The surface this binder covers is a set of beta strands and the loops around them, part of a bacterial PilZ domain-containing protein. The strands present tyrosine, proline and leucine side chains, while the loops carry many polar and acidic groups.

The target sequence is: MKKRNCKRFNVTGTTLFYRKKPLLWGKGEFSQDYYPVLNMSRGGLKFLSNHKISVGSSLTLKINIPGLDQPKKIKAVLRWISRNREQSYRYQNGVSFNAYGTGRKENPVEILDFLKTLESDLDLDKPAHAL

The starting design is an 88-residue minibinder: MKKRKIKKIIRALAKGRQIQYGRKGNRIELFQLGKKRIRLTLTFKNKKEAEKFLRELNKLFAELRSASKDEKKEILEKIEELLEKAAQ

Computed backbone of the complex, before any changes:
């Protein structure tokens, strides 16, 4: 199985920058603002944004998780977007992460291992109303 | 005014609820998604000051996540003090 139906988990205070893949050449630029991450899994995440992103867009995400010194870079594709009506951020976005492997468009397997560890740590210390 | 909003955020954190935030330029908004009453906007002199605040806040969130019951109270007090200072 290439993608799994994985459990979603939350780490309070997680934010991201995103960068769209440019149509021509170059790397593009990461967004100047931090955007909230609502949840994530081994295979994707949900985040809020203020600018519309086309479904199918290739993105690079820099994910800031409280307690880590370095952001995690993940390549992803936007799968859906919906309008937030009553929030400071105009859109909710769902992304799927690219496959894990050694290819140019793939994510390092170390990222998968990190996400598995994070999920496991949260499951083991889950009080009834916990983080 | 902002004291009440800060207390709502601290109570949510004490109950283990997720508080989201983002930064737009020199402004930071803390909120719980779907809870209109749990919302605090902080404005800083510039982007660098907002980023300094976020680094401190992230440190405290990380400490809160791994804290024992007794440690949580102290960490929540530190978060409250940080928010109150930023709201002045």
């Amino acid at each position: 199985m290439k993608k799994r139906n994985c459990k979603r988990f939350n780490v309070t205070g997680t934010t991201l920058f995103y960068r769209k893949k440019p149509l021509l050449w170059g790397k593009g630029e990461f967004s100047q603002d931090y955007y909230p991450v609502l949840n994530m899994s081994r295979g994707g995440l949900k985040f809020l944004s203020n600018h519309k992103i086309s479904v199918g867009s290739s993105l690079t995400l820099k994910i800031n998780i409280p307690g880590l010194d370095q952001p995690k870079k993940i390549k992803a594709v936007l799968r859906w977007i919906s309008r937030n009506r009553e929030q400071s951020y105009r859109y909710q976005n769902g992304v799927s992460f690219n496959a894990y492997g050694t290819g140019r468009k793939e994510n390092p397997v170390e990222i998968l291992d990190f996400l598995k560890t994070l999920e496991s740590d949260l499951d083991l210390d889950k009080p009834a109303h916990a983080l | 005014m902002k004291k009440r909003k800060i207390k709502k955020i601290i109570r949510a954190l004490a109950k283990g609820r997720q508080i989201q935030y983002g930064r737009k330029g020199n402004r930071i908004e803390l909120f719980q998604l779907g809870k209109k009453r749990i919302r605090l906007t902080l404005t800083f002199k510039n982007k660098k000051e907002a980023e300094k605040f976020l680094r401190e806040l992230n440190k405290l969130f990380a400490e809160l996540r791994s804290a024992s019951k007794d440690e949580k109270k102290e960490i929540l007090e530190k978060i409250e003090e940080l928010l109150e200072k930023a709201a002045q």

The binder's first strand pairs with the backbone of the target's Tyr34, and its second lies over the target's Pro36, near the loop running from Asn84 to Tyr89. Its second helix rests against the target's Pro66. Each step makes one substitution in the template, meaning the best design so far. All structures and outcomes here come from computer predictions of the interface and are not measurements.

The first step is R39H, in the binder's third strand, and predicted affinity stays about level with the template. Arg39 forms a hydrogen bond with the target's Ser88, and histidine does the same. A shorter polar side chain seems able to do this job, though with no advantage, so the starting design remains the template.

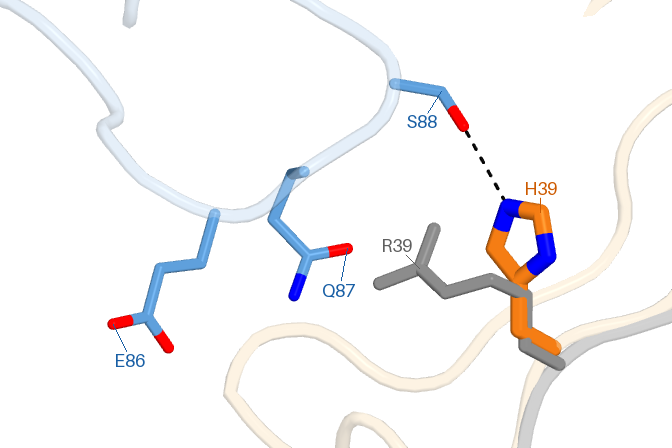
R39H beside the target's Glu86, Gln87 and Ser88, with the old side chain in gray, the new one in orange and target residues in blue. Each close-up shows one of several predicted models, with close polar atoms joined by dashes; the discussion ignores those that don't recur across predictions.

For F31Y, in the second strand, computed affinity declines. The binder's Phe31 sits against the target's Pro36, Leu48 and Tyr89, and tyrosine keeps those neighbors. Nearby, the binder's Ile19 gains a backbone hydrogen bond to the target's Gly13, while its Gln20 loses contact with the target's Leu38. The added hydroxyl may be costly to place in a largely nonpolar patch, although the contacts alone do not settle this.

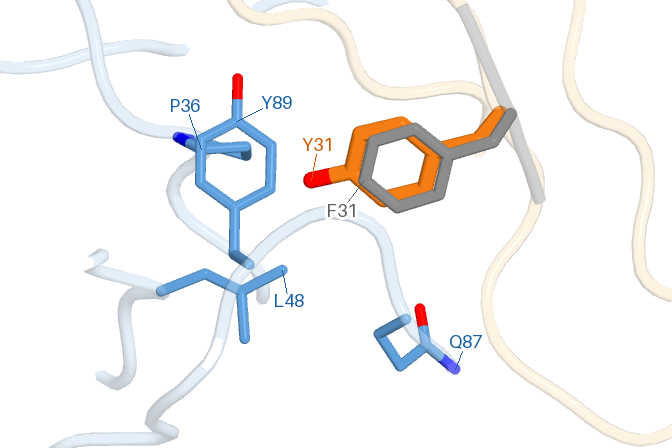
F31Y among the target's Pro36, Leu48, Gln87 and Tyr89.

With A62I, in the second helix, the binder's modelled hold on the target is much weaker. Ala62 lies against the target's Pro66, but the isoleucine variant cannot be placed reliably on the target at all. A plausible reading is that the helix passes too close to this loop to fit a bulky side chain that branches right beside the backbone.

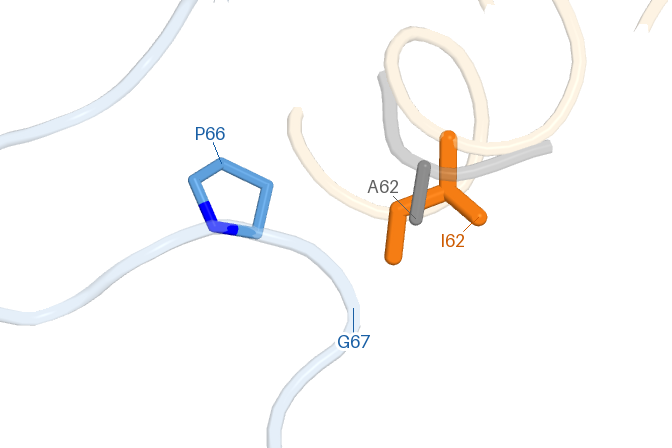
A62I with the target's Pro66 and Gly67.

The A62L form is predicted to perform worse than the template. Leucine touches the target's Gly67 in place of Pro66, and across the interface the binder's Lys24 and Arg39 lose their hydrogen bonds to the target's Ser88. Leucine branches farther out than isoleucine, which may explain the milder penalty, but its bulk still seems to disturb how the binder sits. Alanine stays.

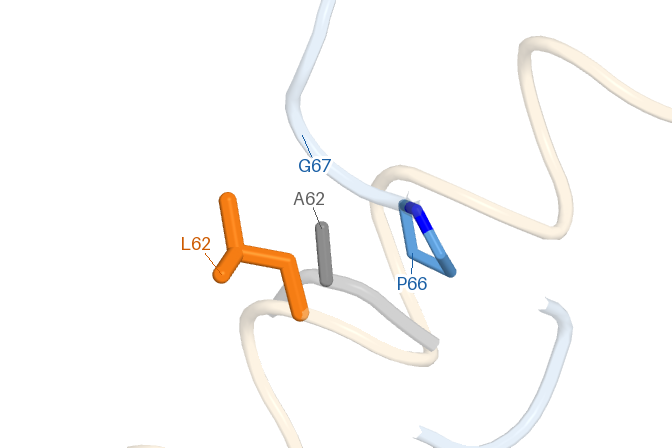
A62L next to the target's Pro66 and Gly67.

The F31L variant's expected affinity is roughly level with the template. Leucine keeps the ring's contact with the target's Tyr89 but gives up Pro36 and Leu48. Meanwhile, the binder's Ile19 and Gln20 gain hydrogen bonds to the target loop from Val11 to Gly13. These gains may offset the lost packing, and the substitution is not carried forward.

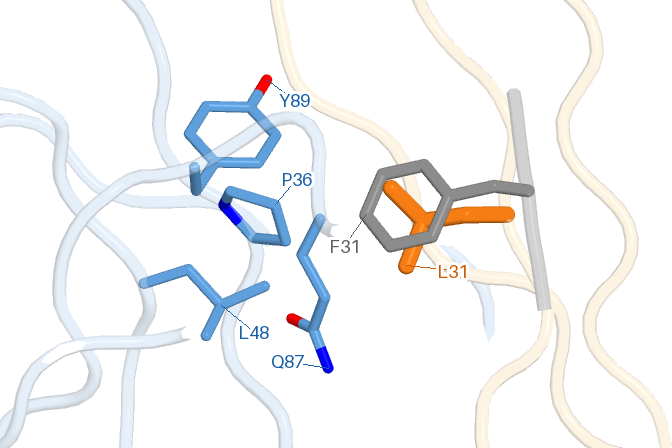
F31L with the target's Pro36, Leu48, Gln87 and Tyr89.

For L33R, in the loop after the second strand, predicted affinity improves greatly. The binder's Leu33 touches only the target's Leu38. Arginine preserves that contact, forms a salt bridge with the target's Glu86, and hydrogen bonds to its Asn84, Gln87 and Gln92. The binder's Ile19 also gains backbone hydrogen bonds to the target's Thr12 and Gly13, though Arg39 loses its bond to the target's Ser88.

Arginine probably suits this spot because its hydrocarbon stem can do the work of leucine while its charged tip reaches an acid and a cluster of amides. L33R becomes the new template.

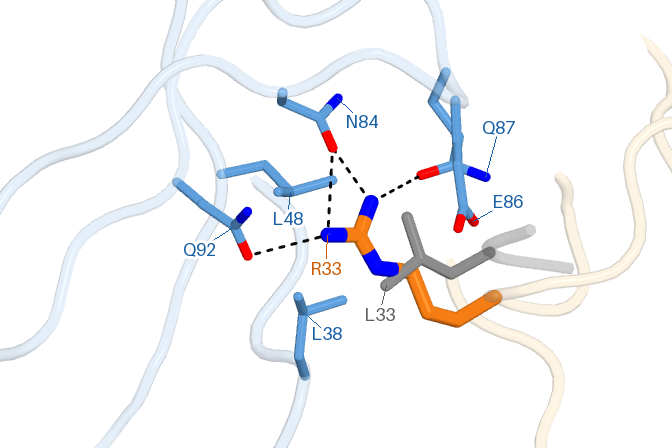
L33R among the target's Leu38, Asn84, Glu86, Gln87 and Gln92.

When R39E is added to this template, the computed hold is much weaker. The binder's Arg39 now only grazes the target's Glu86, and glutamate finds no lasting partner. The binder's Glu29, Phe31 and Arg33 all lose contacts too. Placing a negative charge near Glu86 probably repels the target loop, which would explain why such a lightly engaged position matters.

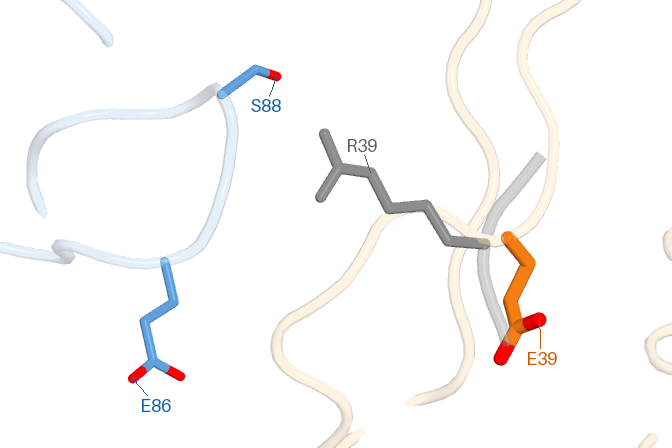
R39E near the target's Glu86 and Ser88.

F31L returns, now alongside Arg33, and this form is predicted to perform far worse than the template. Here the binder's Phe31 rests on the target's Pro36, Leu38 and Gln87, all of which leucine abandons for Ser88 and Tyr89. Hydrogen bonds from the binder's Ile19, Gln20 and Lys24 also disappear. The same substitution is neutral in the starting design, so the ring's value seems to depend on how the surrounding interface is arranged.

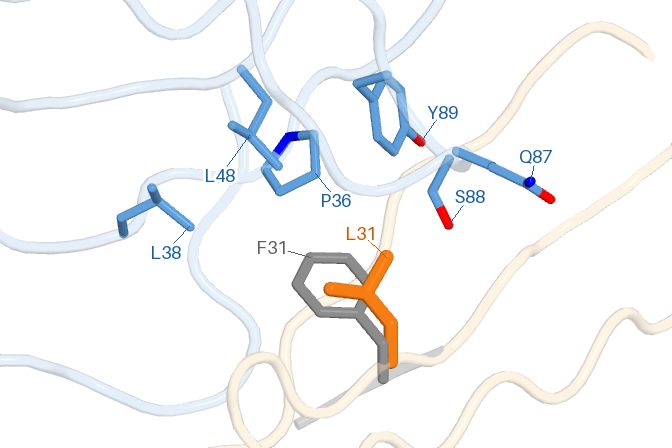
F31L with the target's Pro36, Leu38, Gln87, Ser88 and Tyr89.

A62I is also repeated, and its modelled affinity sinks far below the template. Once again, a design with alanine against the target's Pro66 gives way to one with no trustworthy bound arrangement. The interactions of the binder's Arg33 apparently cannot make up for crowding at the helix.

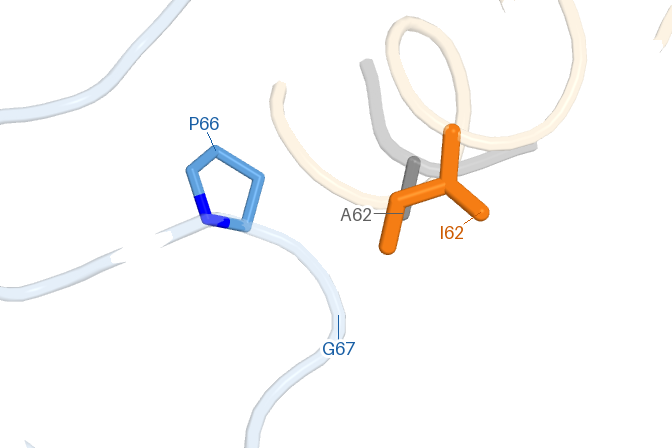
A62I in the Arg33 template, with the target's Pro66 and Gly67.

For I19L, in the loop before the first strand, expected affinity declines sharply. The binder's Ile19 bonds to the target's Thr12 and Gly13 through its backbone, and leucine retains these bonds. The losses lie elsewhere, in hydrogen bonds from the binder's Gln20 to the target's Val37 and from its Lys24 and Glu29 to the target's Ser88 backbone. Isoleucine's shape may help position the strand, but the local contacts do not explain so large a drop.

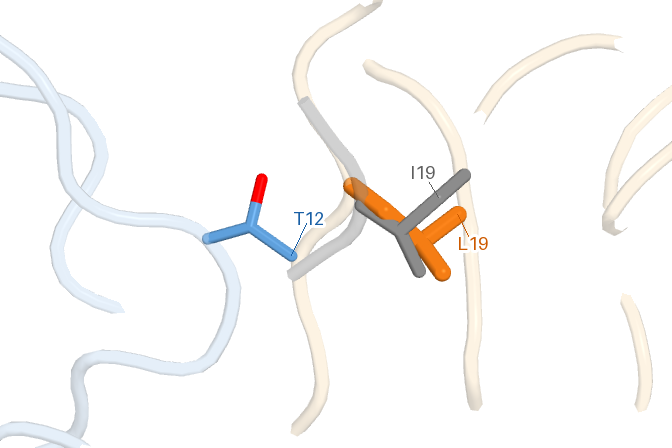
I19L beside the target's Thr12.

In the I19Y variant, the predicted hold is much weaker. The backbone bonds to the target's Thr12 and Gly13 vanish, tyrosine makes no consistent contact in their place, and the binder shifts on the target. Taken with the leucine result, this suggests that side chain shape can matter even where the backbone makes the bonds. Isoleucine stays.

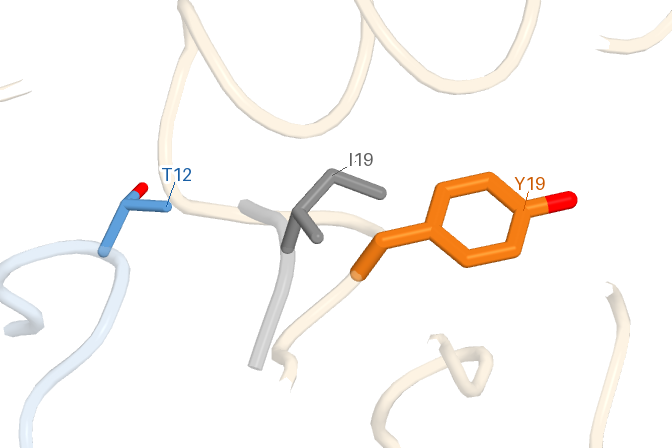
I19Y with the target's Thr12.

The K24Y form, altered in the first strand, is computed to perform far worse than the template. The binder's Lys24 lies against the target's Asp33 and Tyr89 and hydrogen bonds to the backbone of Ser88. Tyrosine keeps the Asp33 contact but bonds to the target's Asn50 instead. That new partner probably cannot repay the lost link to the Ser88 loop and the removal of a positive charge near an aspartate.

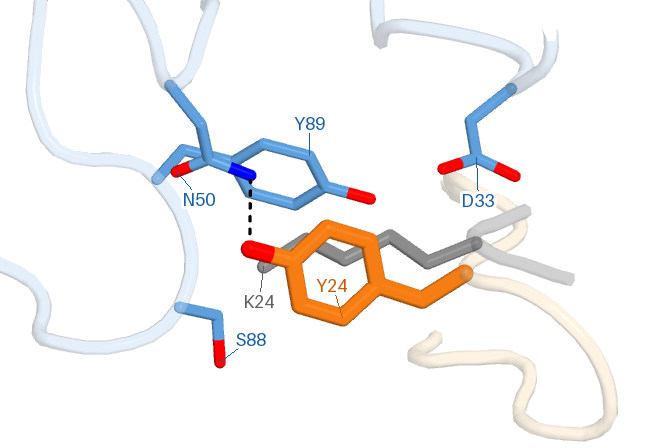
K24Y among the target's Asp33, Asn50, Ser88 and Tyr89.

With E29L, in the second strand, predicted affinity falls far below the template. The binder's Glu29 touches the target's Gln87 and hydrogen bonds to both the backbone and side chain of Ser88. Leucine can lean on that serine, but its side chain cannot form hydrogen bonds. The binder's Ile19 and Gln20 lose bonds as well, suggesting that the glutamate helps align a wider part of the interface.

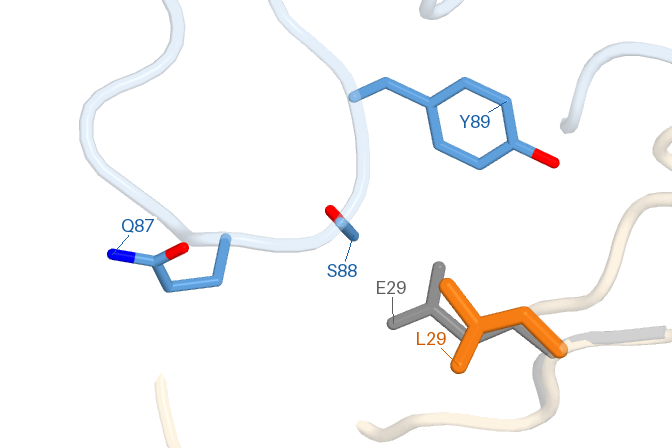
E29L beside the target's Gln87, Ser88 and Tyr89.

For F61V, in the second helix, modelled affinity declines. The binder's Phe61 spans the target's Thr12, Gly13 and Pro66, whereas valine no longer reaches Gly13. The binder's Ile19 also loses its backbone bonds to that loop, and new contacts from its Phe31 and Arg39 do not appear to compensate. Glycine has no side chain, so a broad ring may be especially good at covering the surface it leaves open.

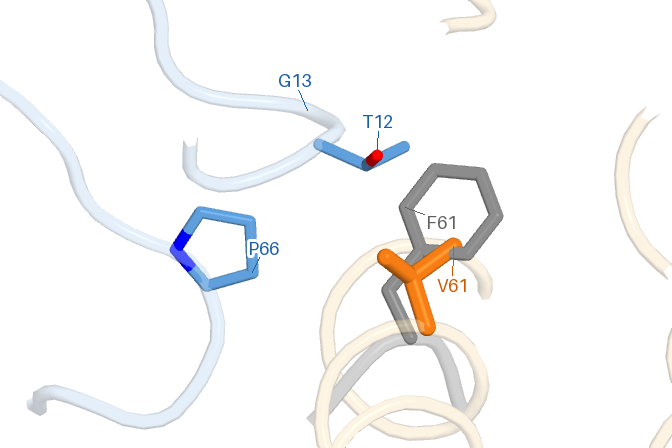
F61V against the target's Thr12, Gly13 and Pro66.

With L54F, earlier in the same helix, the expected hold is much weaker. The binder's Leu54 touches the target's Tyr34, and phenylalanine reaches both Tyr34 and Thr15. The binder's Glu51 also engages that tyrosine, but its Ile19 and Gln20 lose hydrogen bonds to the target. The larger ring may gain its local contacts by wedging another part of the binder out of place.

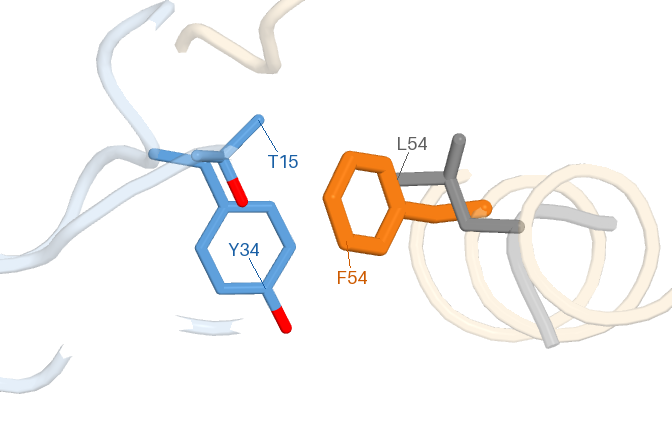
L54F beside the target's Thr15 and Tyr34.

The Q18T form, changed in the loop before the first strand, is predicted to perform better than the template. The binder's Gln18 touches the target's Asn10 and hydrogen bonds to Thr12, while threonine nestles against both without those bonds. A compact side chain has less freedom to lose on binding, which might outweigh exposed hydrogen bonds that must compete with water. Q18T joins L33R in the template.

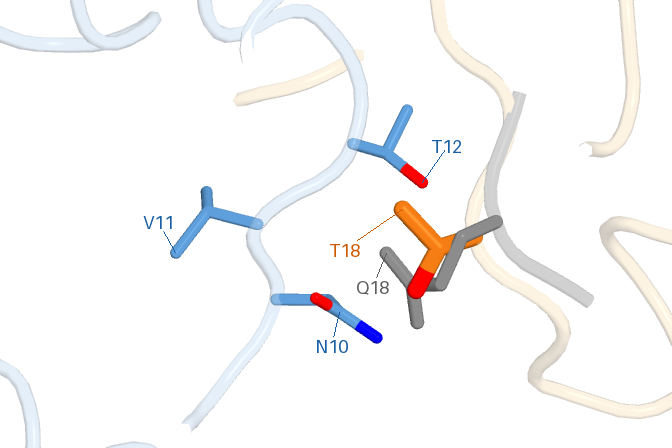
Q18T next to the target's Asn10, Val11 and Thr12.

With Y21L, in the first strand, computed affinity drops below the new template. Leucine touches the target's Gly13 and Thr15 just as tyrosine does. Farther away, however, the binder's Lys24 loses contacts with the target's Ser88 backbone and Tyr89, and its Phe31 parts from the target's Leu38. The flat ring may seat the strand better, and Tyr21 is retained.

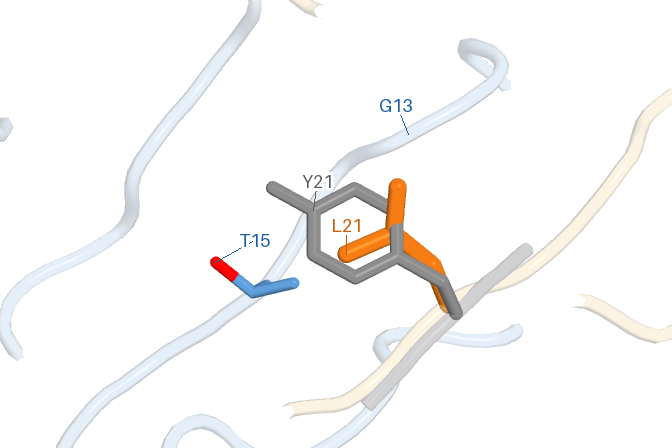
Y21L against the target's Gly13 and Thr15.

The best design overall is Q18T+L33R, which has a confidently modelled interface and is predicted to bind far better than the starting design.

Its sequence is: MKKRKIKKIIRALAKGRTIQYGRKGNRIELFQRGKKRIRLTLTFKNKKEAEKFLRELNKLFAELRSASKDEKKEILEKIEELLEKAAQ

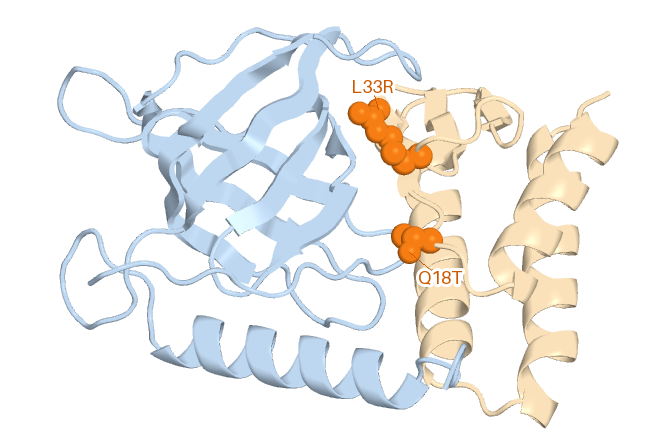
The final complex, with the target in pale blue, the binder in pale orange and the Q18T+L33R side chains as orange spheres.

Against this target, the predictions most strongly favor arginine at binder position 33, where it can touch the target's Leu38 while reaching Glu86 and the nearby amides. They also favor the binder's Lys24 and Glu29 as hydrogen bond partners for the target's Ser88. Along the target's loop from Asn10 to Gly13, they prefer a compact threonine at binder position 18 and isoleucine at 19. Aromatic rings do best at binder positions 21 and 61 and, once Arg33 is present, at 31. The binder's Arg23 pairs with the backbone of the target's Tyr34 in both the starting and final designs, though no step tests it.

The predictions argue against enlarging the binder's Ala62 or Leu54, adding a hydroxyl to its Phe31, removing the polar tip of its Glu29, or putting an acid at position 39 near the target's Glu86. Several unfavorable substitutions keep or add contacts locally while losing others some distance away, so the side chains favored here are those that suit their own patch and leave the rest of the interface in place.